Mutating a nanobody against a DUF2922 domain-containing protein

The surface covered by this nanobody consisted of a stretch of helix, the loop that follows it and neighboring beta strands, with both hydrophobic and polar side chains. It belongs to a DUF2922 domain-containing protein from Bacillota. All structures and binding effects described here were predicted by computer, and none was measured.

Target sequence: MKTLELKFTNQEGRIVTLSLDDPIEPVDPEAVRQAMDQIIEANVFLSTGGDLVGKHSARIVERNVDEITW

Starting nanobody: EVQLVESGGGLVQPGGSLTLSCAASGSISNIAITAWYRQAPGKKRELVAGILSGGLKFYMDSVKGRFTISRDNAKNSVYLQMNSLRAEDTAVYYCAATTIYGGVKTRYWGQGTLVTVSS

A model of the two together, with the target as the first chain:
């Protein structure tokens, strides 16, 4: 199962991560940037670190399990 | 001019499940994002999960894998399925919608629904 991690900076310079399950593949970098811009514009955080002010990075994380049986 | 009504809160044992609903009415065509927040007693209100108008969903790490957000456009409703509930999930849960129209951003809040996770 793949997860798209979106990392933002807040007003205090801290990194805030939001995760999306089942990202559309192949990942379109422009669509990712647009989604991050919408999240920043909507100002969804009420955190102690302040509003999101910028995009930091985005990555796809995949965990694969290959069970060893005997 | 958006009204939000939350429902589905209640008392549940640890490990249990609840589904919260957020019904939206009014001028809903400009909603850019709908999100769930929660506020535990004595704590600041915090983001839990959200869904963009285009359908993209996101979660805070504290609930990832346990909570699922969804939307039913026919009913103008957004849902939060909460599984594997823990005592630390006890809070008043709020639905919020942010509209963007003509460059103006407005956030609307529901009244909240209480979720208590206790044995």
């Amino acid at each position: 199962m793949k997860t798209l991690e979106l990392k933002f900076t807040n007003q205090e310079g801290r990194i805030v991560t939001l995760s999306l399950d089942d990202p559309i593949e192949p990942v379109d970098p422009e669509a990712v940037r647009q989604a991050m811009d919408q999240i920043i514009e909507a100002n969804v955080f009420l955190s102690t670190g302040g509003d999101l002010v910028g995009k930091h990075s985005a990555r796809i994380v995949e965990r694969n399990v290959d069970e060893i049986t005997w | 001019e958006v009204q939000l009504v939350e429902s589905g809160g209640g008392l549940v044992q640890p490990g249990g499940s609840l589904t919260l609903s957020c019904a939206a009415s009014g001028s809903i065509s400009n909603i850019a994002i709908t999100a769930w927040y929660r506020q535990a007693p004595g704590k600041k209100r915090e983001l839990v999960a959200g869904i963009l108008s285009g359908g993209l969903k996101f979660y805070m790490d504290s609930v990832k894998g346990r909570f699922t957000i969804s939307r039913d456009n026919a009913k103008n409703s957004v849902y939060l399925q909460m599984n594997s509930l823990r005592a630390e999930d006890t809070a008043v849960y709020y639905c919020a919608a942010t509209t963007i129209y003509g460059g103006v951003k407005t956030r609307y809040w529901g009244q909240g629904t209480l979720v208590t996770v206790s044995s």

Each mutant was made from the best design so far, called the reference, and compared with it. The first reference was the starting nanobody, which could not be placed on the target with confidence. Residues are numbered sequentially along each chain, without an antibody numbering scheme, and every mutation is in the nanobody.

Mutant 1. V104T, in CDR3, was predicted to be harmless but no help, so the reference stayed. Threonine has the branched shape of valine with a hydroxyl in place of one methyl group, and it made no lasting contact with the target.

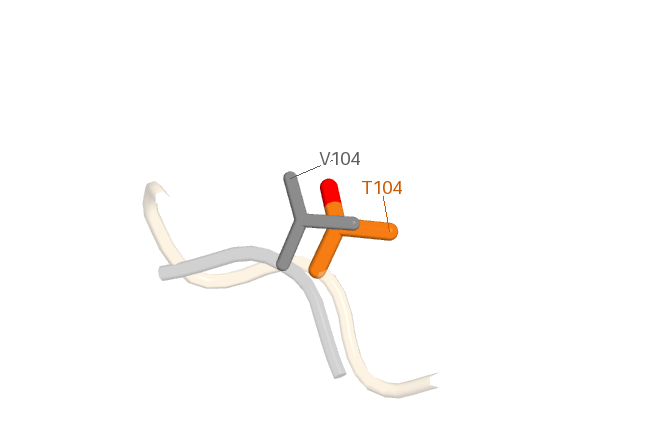
V104T, with the old side chain in gray and the new one in orange; target residues, blue in the close-ups, are too distant to appear here. Each close-up shows one of several predicted models, with close polar atoms joined by dashes; the text goes by what most predictions agree on, which may be fewer bonds.

Mutant 2. L56P in CDR2 and T98I in CDR3 together left predicted binding about the same. Proline restricts the backbone and isoleucine removes a hydroxyl, but the nanobody still had no reliable position on the target.

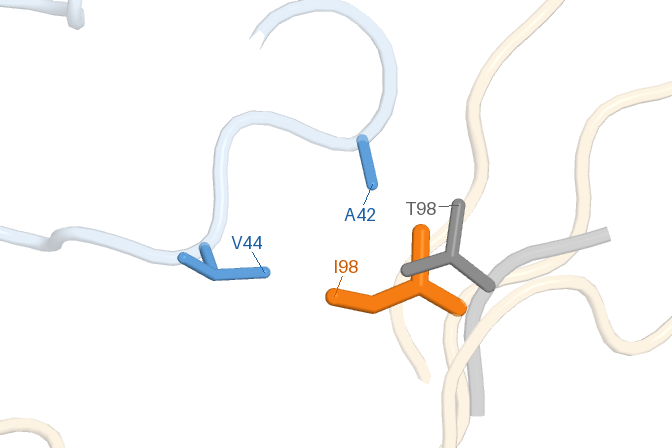
T98I, shown with target residues A42 and V44.

Mutant 3. Combining F58R in CDR2 with R107S in CDR3 was predicted to impair binding. One mutation put a charge in place of an aromatic ring, and the other removed a long, charged side chain. With the placement uncertain, no contact could explain the loss.

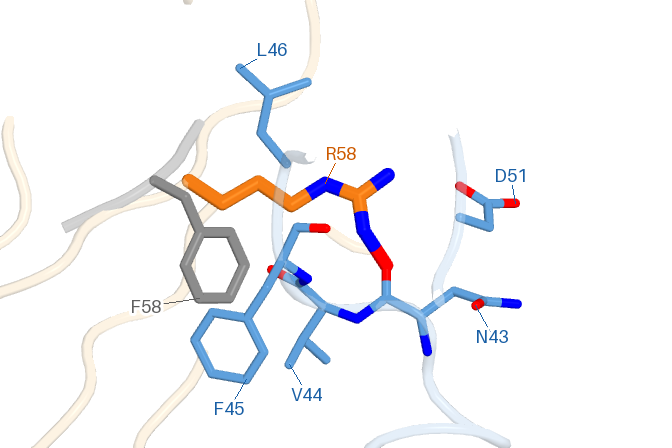
F58R, with the old binder laid onto the new pose, near target residues N43, V44, F45, L46 and D51.

Mutant 4. L52Y in CDR2 and T98D in CDR3 gave a poorer predicted binder. Either the bulkier ring or the new negative charge may have been responsible, but the model was too uncertain to say.

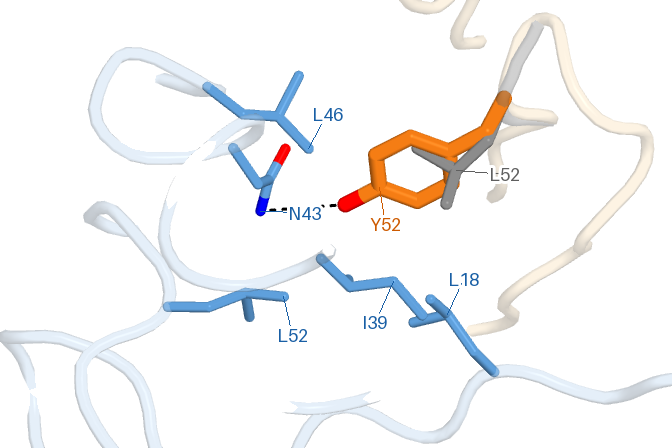
L52Y, with the old binder laid onto the new pose, near target residues L18, I39, N43, L46 and L52.

Mutant 5. With Y59A in CDR2 and I100L in CDR3, the modelled interaction hardly changed. Removing a whole aromatic ring and reshaping an aliphatic side chain left the binding arrangement unresolved.

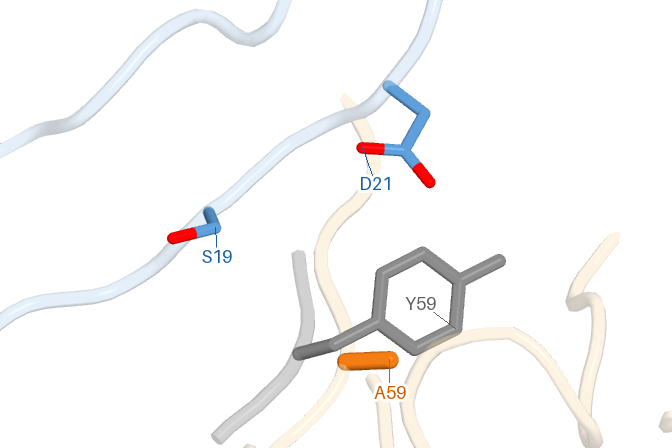
Y59A, shown with target residues S19 and D21.

Mutant 6. I100L, now paired with R107Y in the same loop, was predicted to be neutral. The pair cost CDR3 a positive charge and added an aromatic ring, without producing a trustworthy model of the complex.

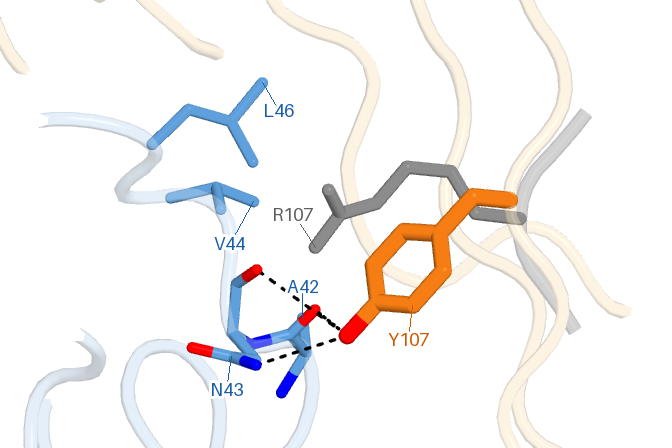
R107Y, shown with target residues A42, N43, V44 and L46.

Mutant 7. R107Y alone also made little difference to predicted binding. Contacts remained uncertain, but this isolated mutation showed that tyrosine could stand in for arginine in the starting nanobody, and implied that I100L had added little.

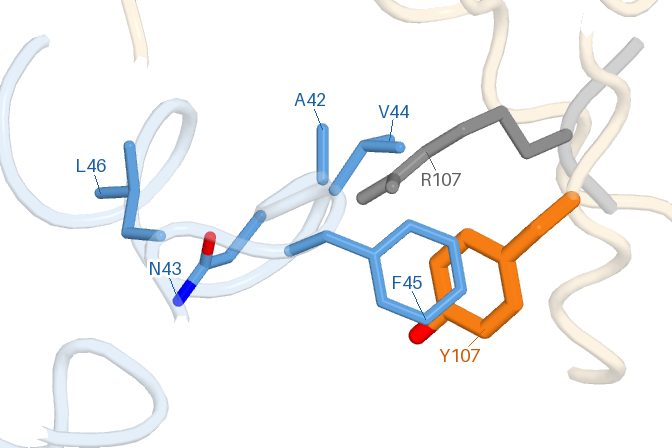
R107Y, shown with target residues A42, N43, V44, F45 and L46.

Mutant 8. F58L, in CDR2, gave neither a better nor a poorer predicted binder. Leucine kept the position hydrophobic, which may be why it was tolerated, although there were no dependable contacts to support that reading.

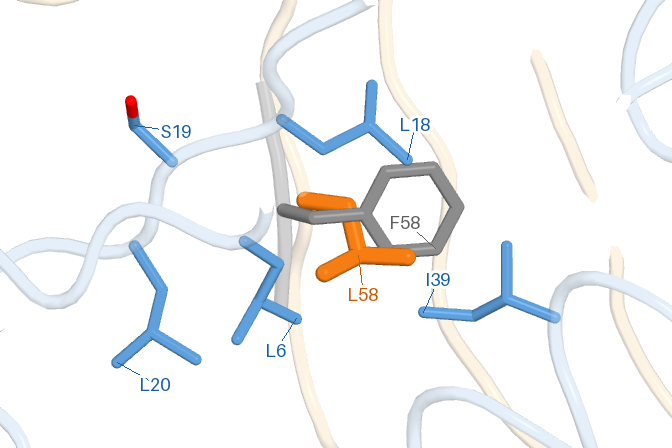
F58L, shown with target residues L6, L18, S19, L20 and I39.

Mutant 9. I33N in CDR1 plus R107K in CDR3 was predicted to be harmful. Lysine preserved the charge at 107, whereas asparagine made a hydrophobic position polar. The latter was the larger chemical change, but the unsettled model could not assign blame.

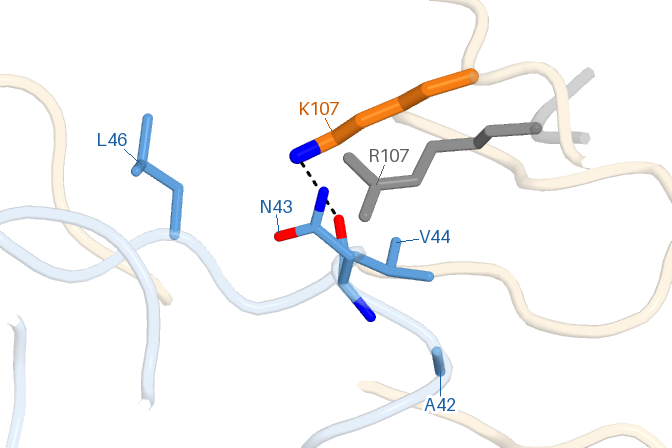
R107K, shown with target residues A42, N43, V44 and L46.

Mutant 10. I28T in CDR1 and K105N in CDR3 left the modelled interaction about as strong as before. Both introduced smaller, uncharged polar side chains, and the nanobody's placement stayed in doubt.

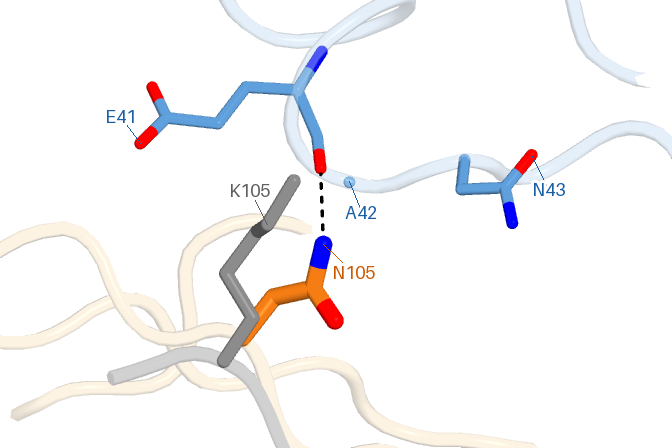
K105N, shown with target residues E41, A42 and N43.

Mutant 11. When I33Y in CDR1 was combined with R107N in CDR3, the modelled interaction got weaker. Extra bulk at 33 or lost reach at 107 could have mattered, but no reliable contacts distinguished them. The starting nanobody remained the reference.

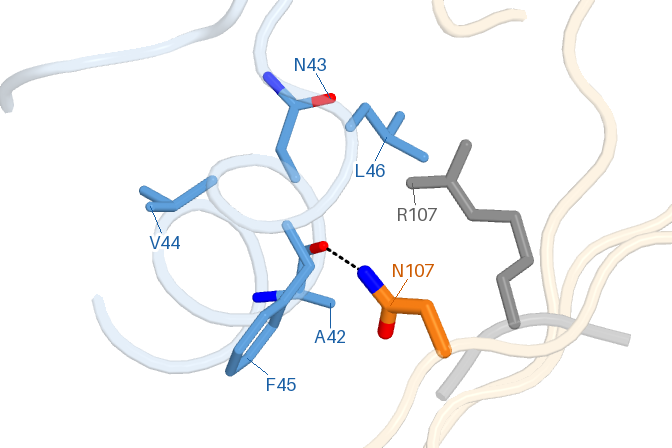
R107N, shown with target residues A42, N43, V44, F45 and L46.

Mutant 12. K57A, in CDR2, was predicted to improve binding, and this mutant became the reference. The nanobody now had a defined position, in which A57 only grazed S19 and L20 on a target strand. So light a touch hardly explains the gain. One possibility is that the long, charged lysine had hindered the approach of CDR2 to that strand.

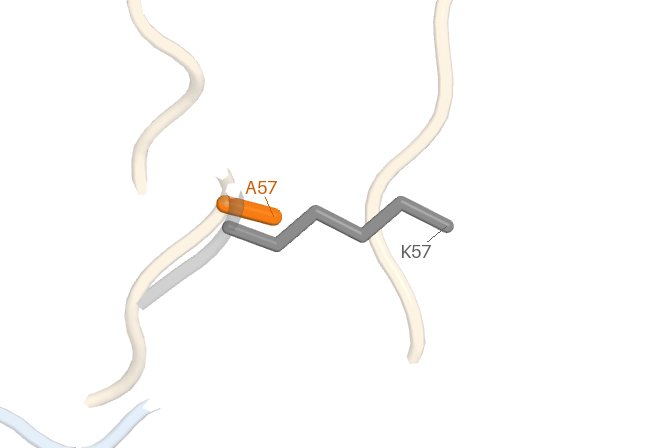
K57A, with no target residue near enough to be drawn.

Mutant 13. Adding I33V in CDR1 and K105R in CDR3 produced a better predicted binder, and both were carried forward. V33, one carbon smaller than isoleucine, still rested against target A42 and V44. R105 kept the lysine's hydrogen bond to the backbone of target E41, while its packing shifted from E41 to A42 and N43. Elsewhere, nanobody F58 gained contact with target V44. The fit around the end of the helix may have become closer, though neither mutation can be credited alone.

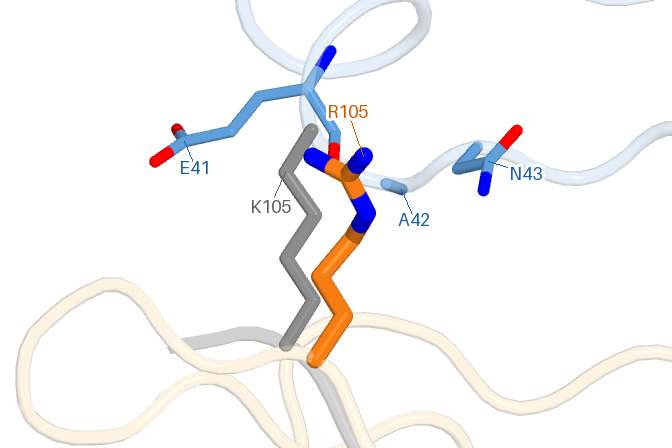
K105R, shown with target residues E41, A42 and N43.

Mutant 14. T98N and I100Q, both in CDR3, were predicted to be helpful as a pair and joined the reference. T98 had merely brushed target A42, whereas N98 hydrogen-bonded to the backbone of A42 and N43. An amide suits such a spot, because the end of a helix often leaves backbone groups without partners. Meanwhile, the packing of I100 against target E41 dwindled to a faint touch from Q100. Nanobody L56 gained contact with target A35, while L52 lost target I39 and R105 lost target N43. The new hydrogen bonds plausibly outweighed these losses, but T98N was not tested alone.

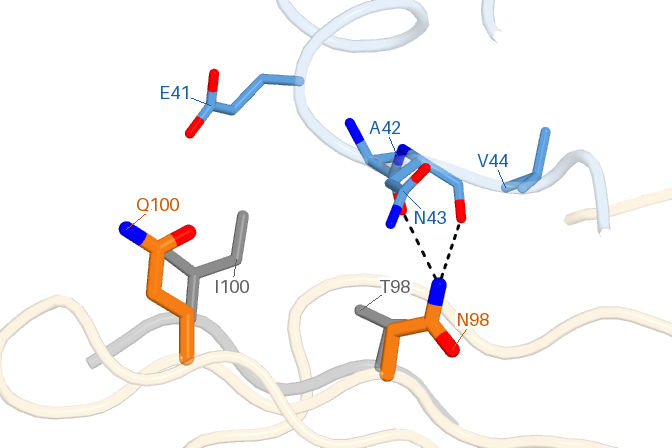
T98N and I100Q, shown with target residues E41, A42, N43 and V44.

Mutant 15. N30S in CDR1 with N98I in CDR3 was predicted to impair binding severely, and the reference was kept. Position 30 had no stable target contact before or after. I98 lay against target V44, but its hydrocarbon side chain could not replace the hydrogen bonds to A42 and N43. Nanobody L52 regained target I39, and L56 lost target A35. The missing hydrogen bonds are the likeliest cause of the drop. Isoleucine at 98 had seemed harmless in mutant 2, perhaps because there it replaced threonine in a design with no settled interface to lose.

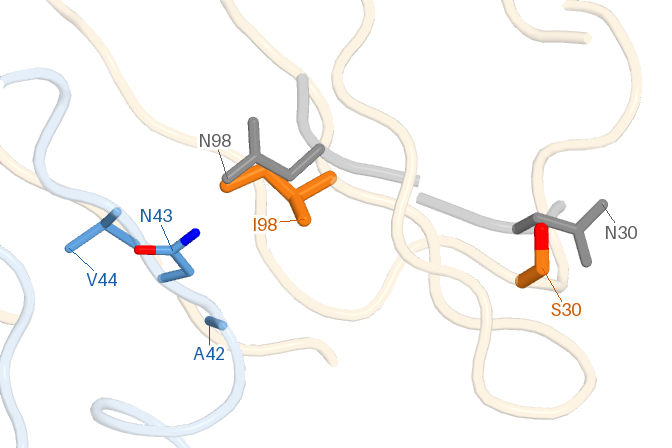
N98I and N30S, shown with target residues A42, N43 and V44.

Mutant 16. Q100H and R107Q, both in CDR3, weakened the modelled interaction and were not kept. H100 skimmed target E41 much as glutamine had. R107 had hydrogen-bonded to the backbone of target N43 and leaned on L46, but the shorter Q107 held no steady contact. Framework residues Y37, R45 and W109 of the nanobody also lost their packing against L46. This suggests that arginine helped to hold the target loop against the framework. Tyrosine, tolerated here earlier, is also large and can donate a hydrogen bond, so the charge itself may not be essential.

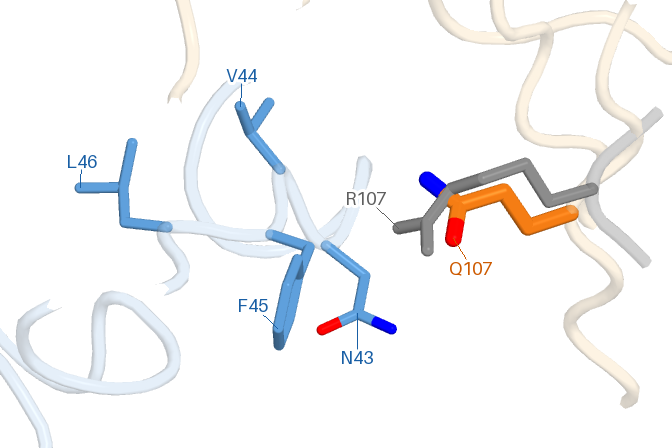
R107Q, shown with target residues N43, V44, F45 and L46.

The best design overall was mutant 14, carrying I33V, K57A, T98N, I100Q and K105R. It was a far better predicted binder than the starting nanobody, although confidence in its interface was only moderate.

Final nanobody: EVQLVESGGGLVQPGGSLTLSCAASGSISNIAVTAWYRQAPGKKRELVAGILSGGLAFYMDSVKGRFTISRDNAKNSVYLQMNSLRAEDTAVYYCAANTQYGGVRTRYWGQGTLVTVSS

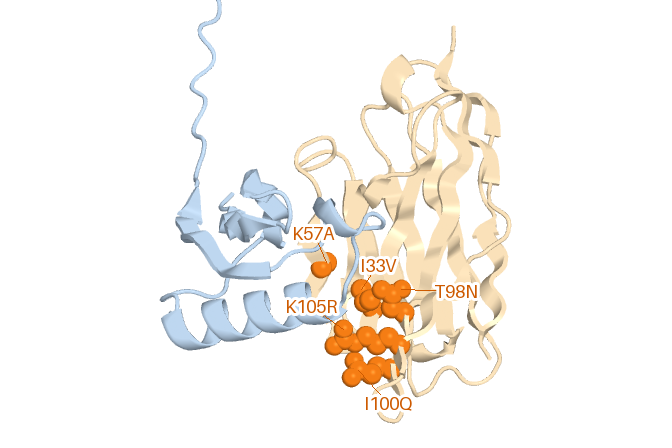
The whole final complex, with the target in pale blue, the nanobody in pale orange and side chains that differ from the start as orange spheres.

For this target, the predictions favored hydrophobic cover across the helix, loop and adjacent strand. In CDR2, L56 lay on target L20, A35 and I39, F58 on L18, I39 and V44, and L52 on Q38. The compact V33 of CDR1 met target A42 and V44. The framework contributed too: L47 covered target V44 and F45, M60 covered L18 and F45, and the large side chains of Y37, R45 and W109 gathered around L46.

They also favored hydrogen bonds to the target's backbone. A short amide at nanobody position 98 reached A42 and N43, a long arginine at 107 reached N43, and Y37 reached V44. On the strand side, nanobody Y59 paired backbone to backbone with target S19, and the positively charged K64 formed a salt bridge with target E5.

On these predictions, a binder should keep that hydrophobic cover and those polar anchors, with a small residue in place of lysine at 57. The main changes to avoid are replacing N98 with a hydrophobic residue and shortening R107. A charge at 58, tyrosine at 52, aspartate at 98 and a polar or bulky residue at 33 also deserve caution, though all of these warnings rest on mutations tested in pairs.